The target is Nudix hydrolase 1 from Chlamydiota: MRKSNSFHSQNPIETTIIFMHNSPFWRKGMGTIQDKPKPSVGVGIVVVKDGKVLLGNRKGAHGSGEWSFAGGHLEFGEDVKECALRELSEETGLKALSVQMGPWVNDVIEENKHYVTLFVFVNEFEGSPQLLEPDKCEGWEWFDWHSLPSPLFTPILSLIKKISIEKLSITPSFNEVIRML

The starting design is a minibinder of 69 residues: DLEERILELWRALGPIEKAIEDVMKKLKSGKASKKERKELKKELKKLVIQYIRTVAKIDITYNKFKAQQ

Folding the sequences together gives this model.
């Protein structure tokens, strides 16, 4: 069972850099300016089978050539789990039988790219991955969870860092490991 | 390349996790002698320290990667 909020703070350096770029509060004042950029919110779908995860090689303008999970933008009014089911089906034809909410990551990349990615995990599904959107992806492959390809779409590196920290308290259970020491 | 380093460290976590799971299964089985339990706990401590060190390296390397973005 995963604790949801105390391990997931952003690193201090990243927070400091964001503050410096927004100092002295002028992004708040500039928020009355109609062209203020906003973060993109996406859903990343981590499909797991036999210790492997499903990744596709991205195609097109955004992140072309990078490996990524299935996923897409969260649409206005859309539930996160519903978005995951829709995007997974549209891109791969897989029908998820279970969806578990995972961590989220916040990526400010360069001065003009800001992504919040909500990850979900799918470990029960029907079908085999199909390339249903060939203009957006070169194909789907299964990779060992600890032997991922390079280069990765940046939010996945953020996920790896966050999950690594979370494992200190989950697998094995932090309390269980302490009891055995 | 910092991304490659992160992925290398992530890869190293897999075998450590497996080894920890194996030791924990032996300790939970109730089949280990008193001496065997003592040795298993020594091994578990070593594995946990190695795991924590590897995670710390991922965090440090990731922070360097982000600073270069």

The binder lays two helices against a site near the target's C-terminus. Its first helix reaches the loop running from W145 to L152, while its second follows a helical stretch that includes L157, K161, S164 and L168. Residues numbered 100 or above always belong to the target.

All structures here are models, and every effect on binding is a computed estimate that no experiment has checked. Each trial applies swaps to the best design so far, called the template.

## Trial 1: Y51F/F65W/Q68E

Binder Y51 rests against K167 and L168, F65 touches L157, and Q68 has no regular partner. Together, these swaps are expected to hurt badly. The variant cannot be placed reliably on the target, so there are no new contacts to explain the result. The starting design stays the template.

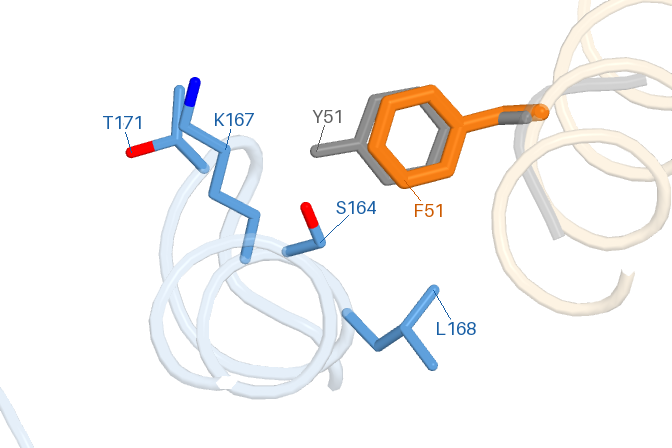
Y51F overlaid on the earlier pose near S164, K167 and L168, with the old side chain gray, the new one orange and target residues blue. Each close-up shows one of several predicted models, with close polar atoms joined by dashes; a bond that most other predictions lack is treated as absent in the text.

## Trial 2: K66R

K66, near the end of the second helix, only grazes V108. Arginine is expected to make little difference. It does form a hydrogen bond to the V108 backbone, but a bond at the rim may be worth little more than the bonds to water it replaces. The swap is dropped.

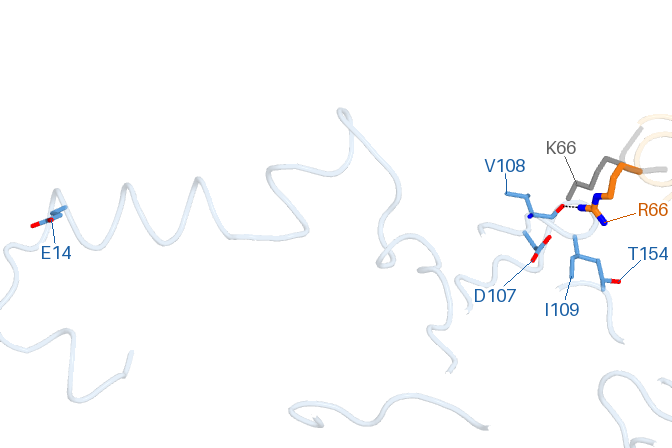
K66R beside target residues D107, V108 and I109.

## Trial 3: Y51L

This time Y51, the neighbor of K167 and L168, changes alone. The swap is expected to help, and it enters the template.

Leucine keeps the L168 contact, while binder W10 and L13 now meet K167. Binder M24 and K41 lose M180, and K28 loses its salt bridge to E176. A compact aliphatic side chain probably fits beside L168 better than a ring, letting the first helix settle against K167.

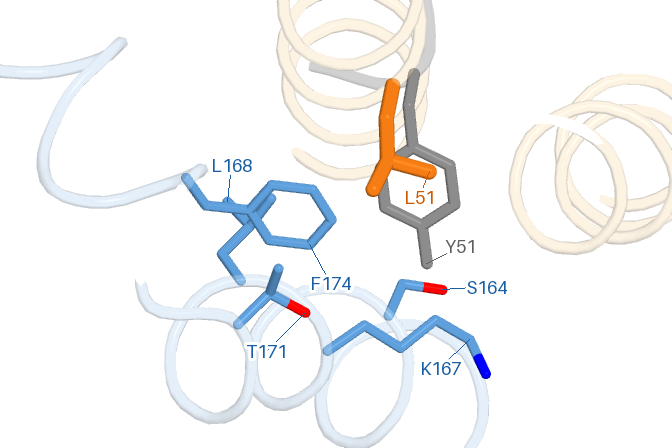
Y51L with target residues K167, L168 and F174.

## Trial 4: E3P/L7A/I49L

E3 hydrogen-bonds to S150 and the L152 backbone, and touches P151 and L157. L7 lies against S150 and L152, and I49 meets L181. A large loss in binding is predicted, so the template stands.

P3 retains only L157, while A7 and L49 have no lasting contacts. Gains elsewhere, including a hydrogen bond from binder Y62 to D107, do not compensate. The shorter side chains at 3 and 7 likely loosen the grip on the loop.

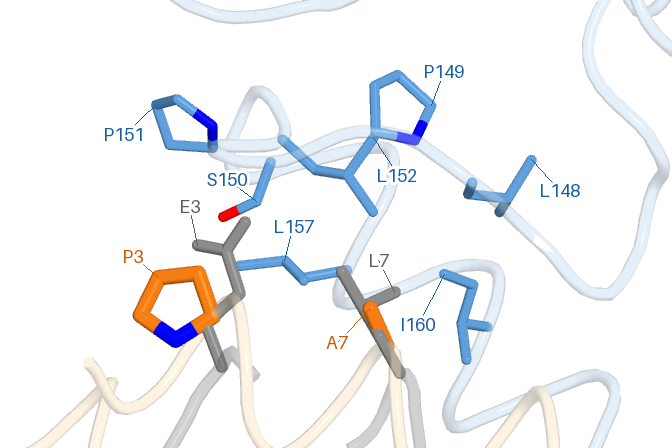
E3P and L7A beside target residues S150, P151, L152 and L157.

## Trial 5: E4D/K45R/L51D/F65Y

E4 brushes S150, K45 touches M180, L51 sits against L168, and F65 meets L157. This set is expected to hurt severely and is discarded. No dependable pose emerges. Putting a charged aspartate against hydrophobic L168 is a plausible cause, though the other swaps could contribute.

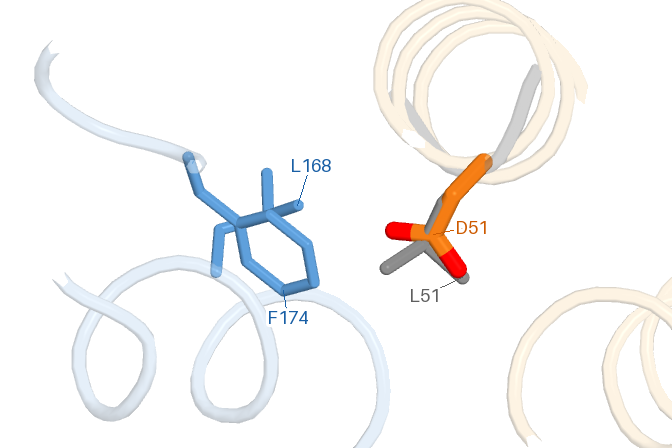
L51D overlaid on the earlier pose, next to target L168 and F174.

## Trial 6: E3M/E4Q/R5E/F65W

E3 is hydrogen-bonded to the loop at S150 and L152, and F65 leans on L157. E4 hardly reaches S150, and R5 has no regular partner. The combination is expected to help and becomes the template.

M3 gives up the hydrogen bonds but lies along P151, L152 and L157, while W65 covers T154 as well as L157. Q4 and E5 add no contacts. Better nonpolar coverage around L157 may explain the gain, though no single swap can claim it. W65 also appeared in trial 1, so its value may depend on its company.

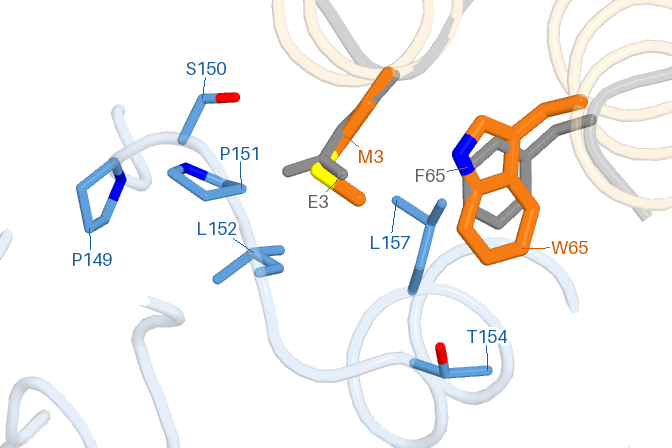
E3M and F65W around target P151, L152, T154 and L157.

## Trial 7: I6L/L13M/Q69M

I6 touches L157, L13 touches K167, and Q69 at the tail has no stable contact. Predicted binding stays about level. L6 keeps L157, M13 adds S164, and M69 finds T154. These extra touches may be too peripheral to matter, and none of the swaps is kept.

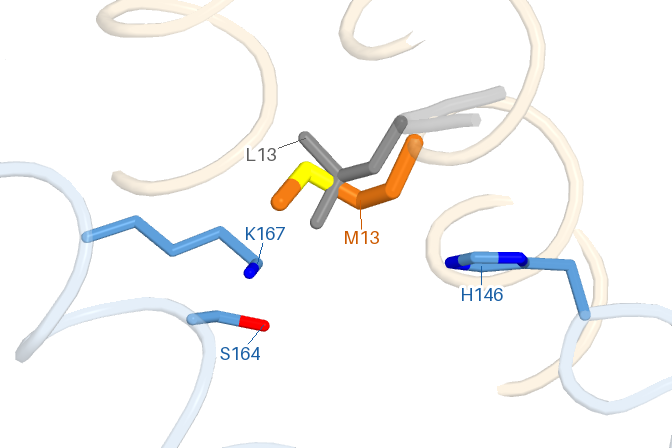
L13M beside target S164 and K167.

## Trial 8: L7A/L44Q/I58A

L7 nestles against L148, S150 and L152, while L44 meets V177 and I58 meets S164. The swaps are expected to hurt a great deal, and the template is unchanged. The model finds no trustworthy placement. Each swap removes hydrophobic surface from the interface, a likely shared cause, and L7A has now featured in two large predicted losses.

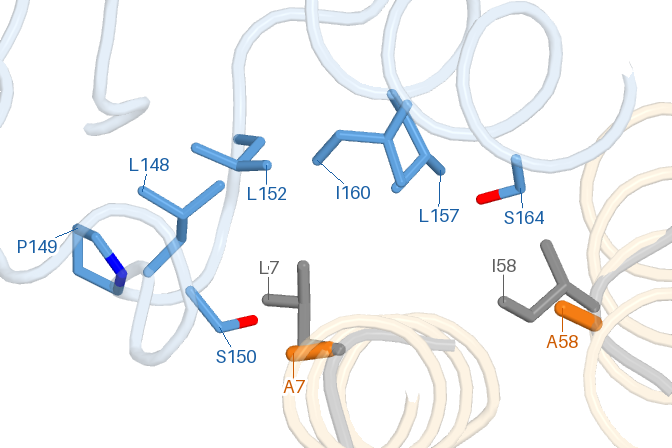
L7A and I58A overlaid on the earlier pose, near target L148, L152 and S164.

## Trial 9: W10Y

Binder W10 sits among W145, H146, L148, I160, I163 and K167, and hydrogen-bonds to the W145 backbone. On its own, tyrosine is expected to hurt badly, so tryptophan stays.

The variant has no reliable pose. Tyrosine is also aromatic, but its ring is smaller and its hydrogen-bond donor lies elsewhere. It probably cannot both fill this pocket and reach the backbone as the indole does.

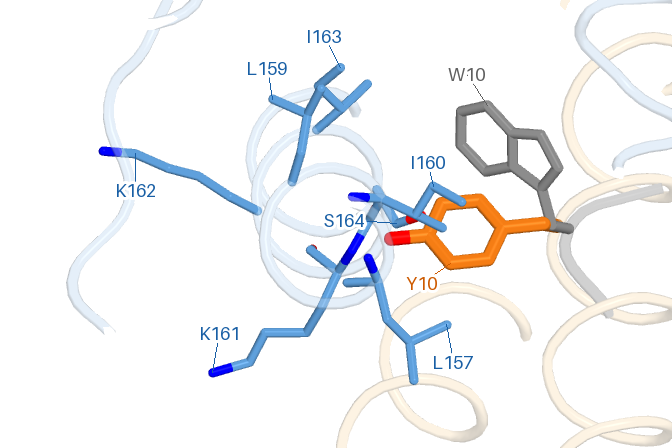
W10Y overlaid on the earlier pose, with target I160, I163 and S164.

## Trial 10: K45V

K45 lies against L181, the target's last residue. Valine is expected to be roughly neutral and is not adopted. It keeps the same contact, which suggests that a little nonpolar surface suffices here and the positive charge is dispensable.

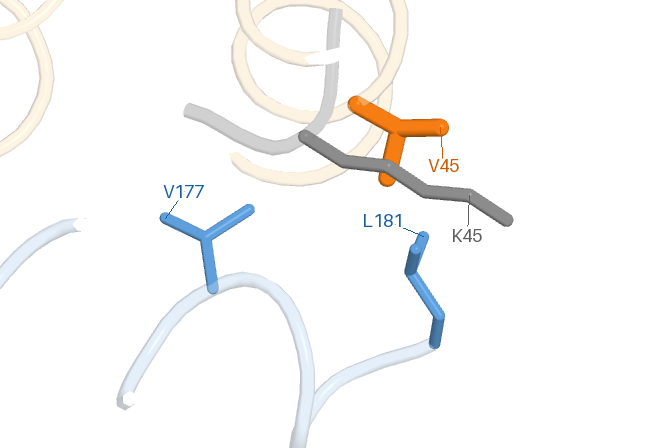
K45V near target V177 and L181.

## Trial 11: R11K/L13E/I58L

R11 rests on H146, L13 on K167, and I58 on S164. These swaps are expected to help, and all three join the template.

K11 keeps H146. E13 forms a salt bridge with K167 and a hydrogen bond with S164, while L58 reaches K161 as well as S164. Binder W10 gains S164, although L7 loses L152, L44 loses V177 and K45 loses L181. Glutamate suits its lysine and serine neighbors, which may explain why this set does better than the one with methionine at 13. Its share cannot be separated from that of the other swaps.

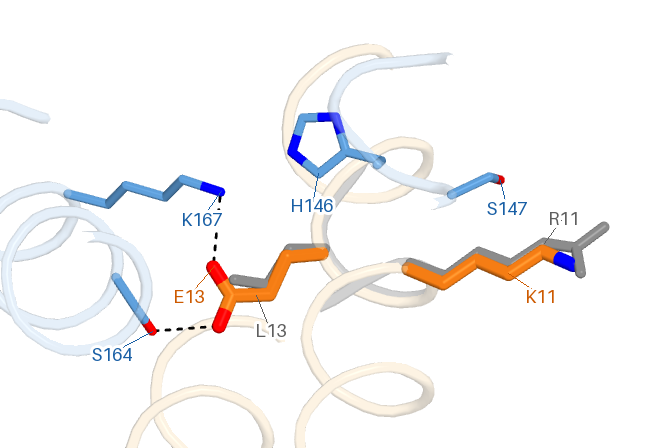
L13E and R11K with target H146, S164 and K167.

## Trial 12: D1S/M3R/E13Y/K45F

D1 has no regular partner, M3 covers P151, L152 and L157, E13 pairs with S164 and K167, and K45 touches M180. The prediction is for much weaker binding, and the template holds.

No convincing pose is found. Arginine would bring a charge to a nonpolar patch and tyrosine would forfeit the salt bridge, but the individual costs are unknown.

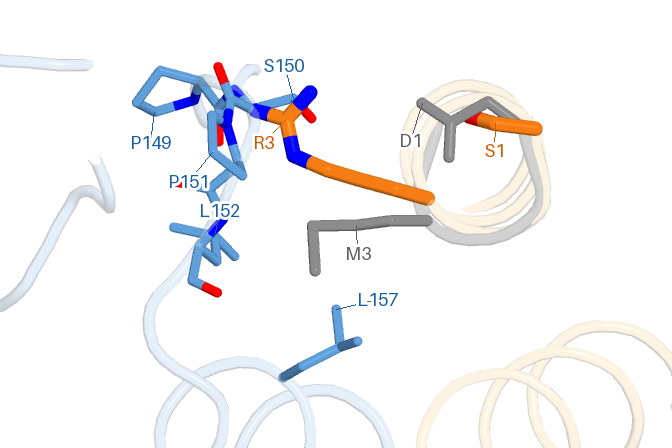
M3R and D1S overlaid on the earlier pose, near target P151, L152 and L157.

## Trial 13: M3E/K45L/L58I

M3 and L58 return to their starting identities, and K45 becomes leucine. In the template, M3 lines P151, L152 and L157, K45 meets M180, and L58 spans K161 and S164. The set is expected to hurt considerably and is left behind.

The binder shifts. E3 recovers its hydrogen bonds to the loop, I58 keeps only S164, and L45 just skims F174. Binder L7 loses S150, W10 loses L148, and E13 loses its salt bridge. The restored bonds apparently cannot offset the disturbed fit.

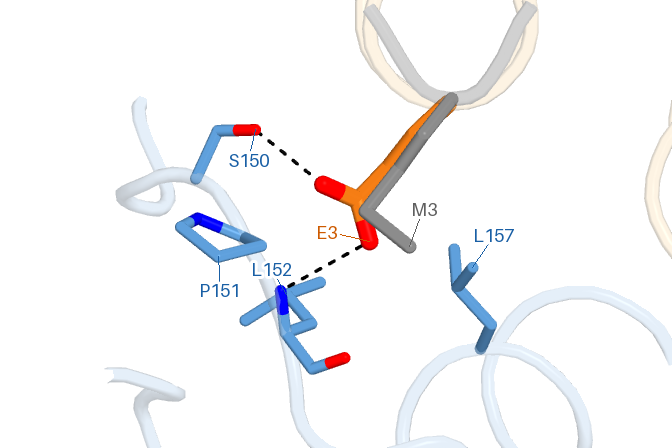
M3E beside target S150, P151, L152 and L157.

## Trial 14: E17D/L44N/K66L

E17 forms a salt bridge with K167, L44 touches S173, and K66 has no consistent contact. Binding is expected to suffer heavily, so none of these swaps is kept.

The pose moves, and none of the new residues holds a contact. Binder M3 also loses L152, I6 loses L157, and L7 loses L148. Aspartate keeps the charge but may be too short to reach K167, and L44N could add to the damage.

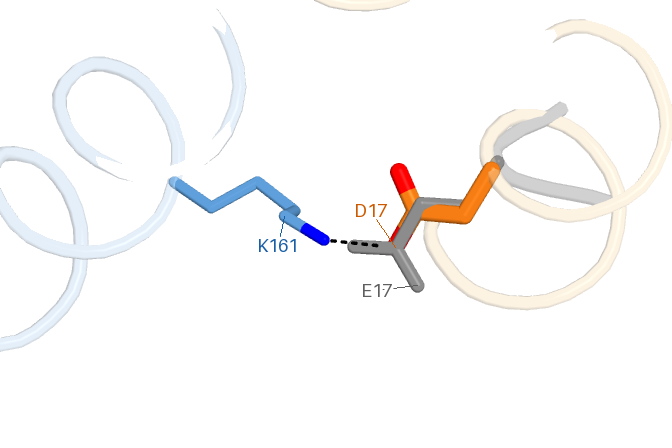
E17D near target K161, with the earlier binder overlaid on the new pose.

## Trial 15: K11Q/E17V/D59K/W65L

K11 touches H146, E17 and D59 form salt bridges with K167 and K161 respectively, and W65 covers T154 and L157. These swaps are expected to hurt sharply, leaving the template in place.

The binder repositions, with Q11 hydrogen-bonding to Q100 and L65 moving onto L148 and L152. V17 makes only glancing contacts, and K59 keeps just I165. Losing both salt bridges, and adding a positive charge near K161, probably helps dislodge the original pose.

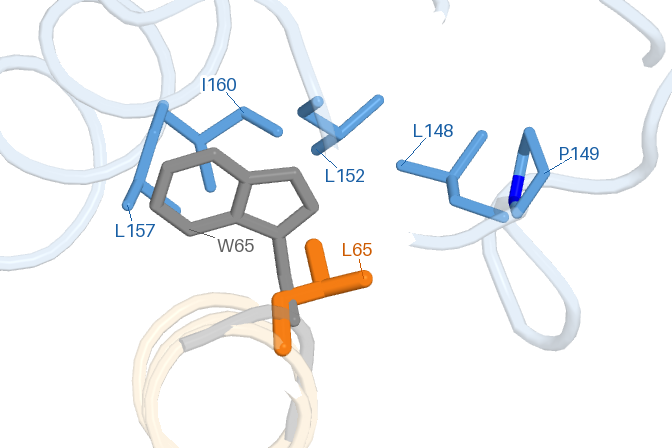
W65L near target L148, L152 and L157, with the earlier binder overlaid on the new pose.

## What this target wants

The best design overall comes from trial 11 and carries E3M/E4Q/R5E/R11K/L13E/Y51L/I58L/F65W. It is predicted to bind far better than the start, with a confidently modeled interface.

Its sequence is: DLMQEILELWKAEGPIEKAIEDVMKKLKSGKASKKERKELKKELKKLVIQLIRTVAKLDITYNKWKAQQ

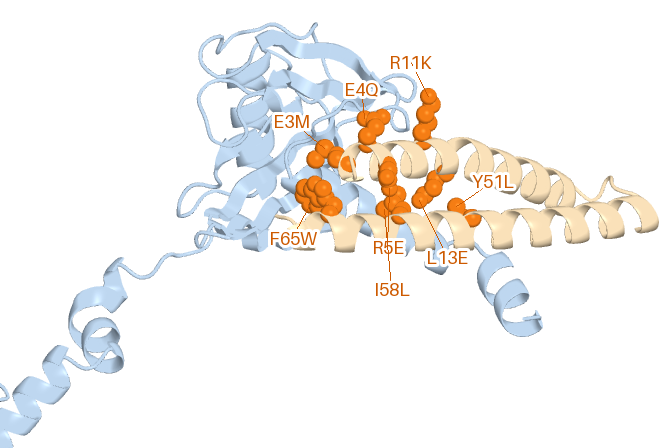
The final complex, with the target pale blue, the binder pale orange and side chains that differ from the start shown as orange spheres.

The predictions favor tryptophan at binder position 10, filling the pocket by W145, L148, I160 and I163, and leucine over tyrosine at 51, against L168. These preferences rest on single swaps and are the clearest.

Grouped swaps point to substantial hydrophobic side chains elsewhere: M3 and L7 along the loop, W65 over T154 and L157, and L58 beside K161 and S164. They also favor acids facing the target's lysines, with E13 and E17 at K167 and D59 at K161. Binder V55 and Y62 contact the target's helical face from start to finish but are never varied.

The models argue against shrinking the side chains at 7, 10 or 17, placing charge at 3 or 51, and removing the salt bridges, though only W10Y is tested alone. Extra contacts at the rim, from positions 66 and 69, bring no clear predicted benefit.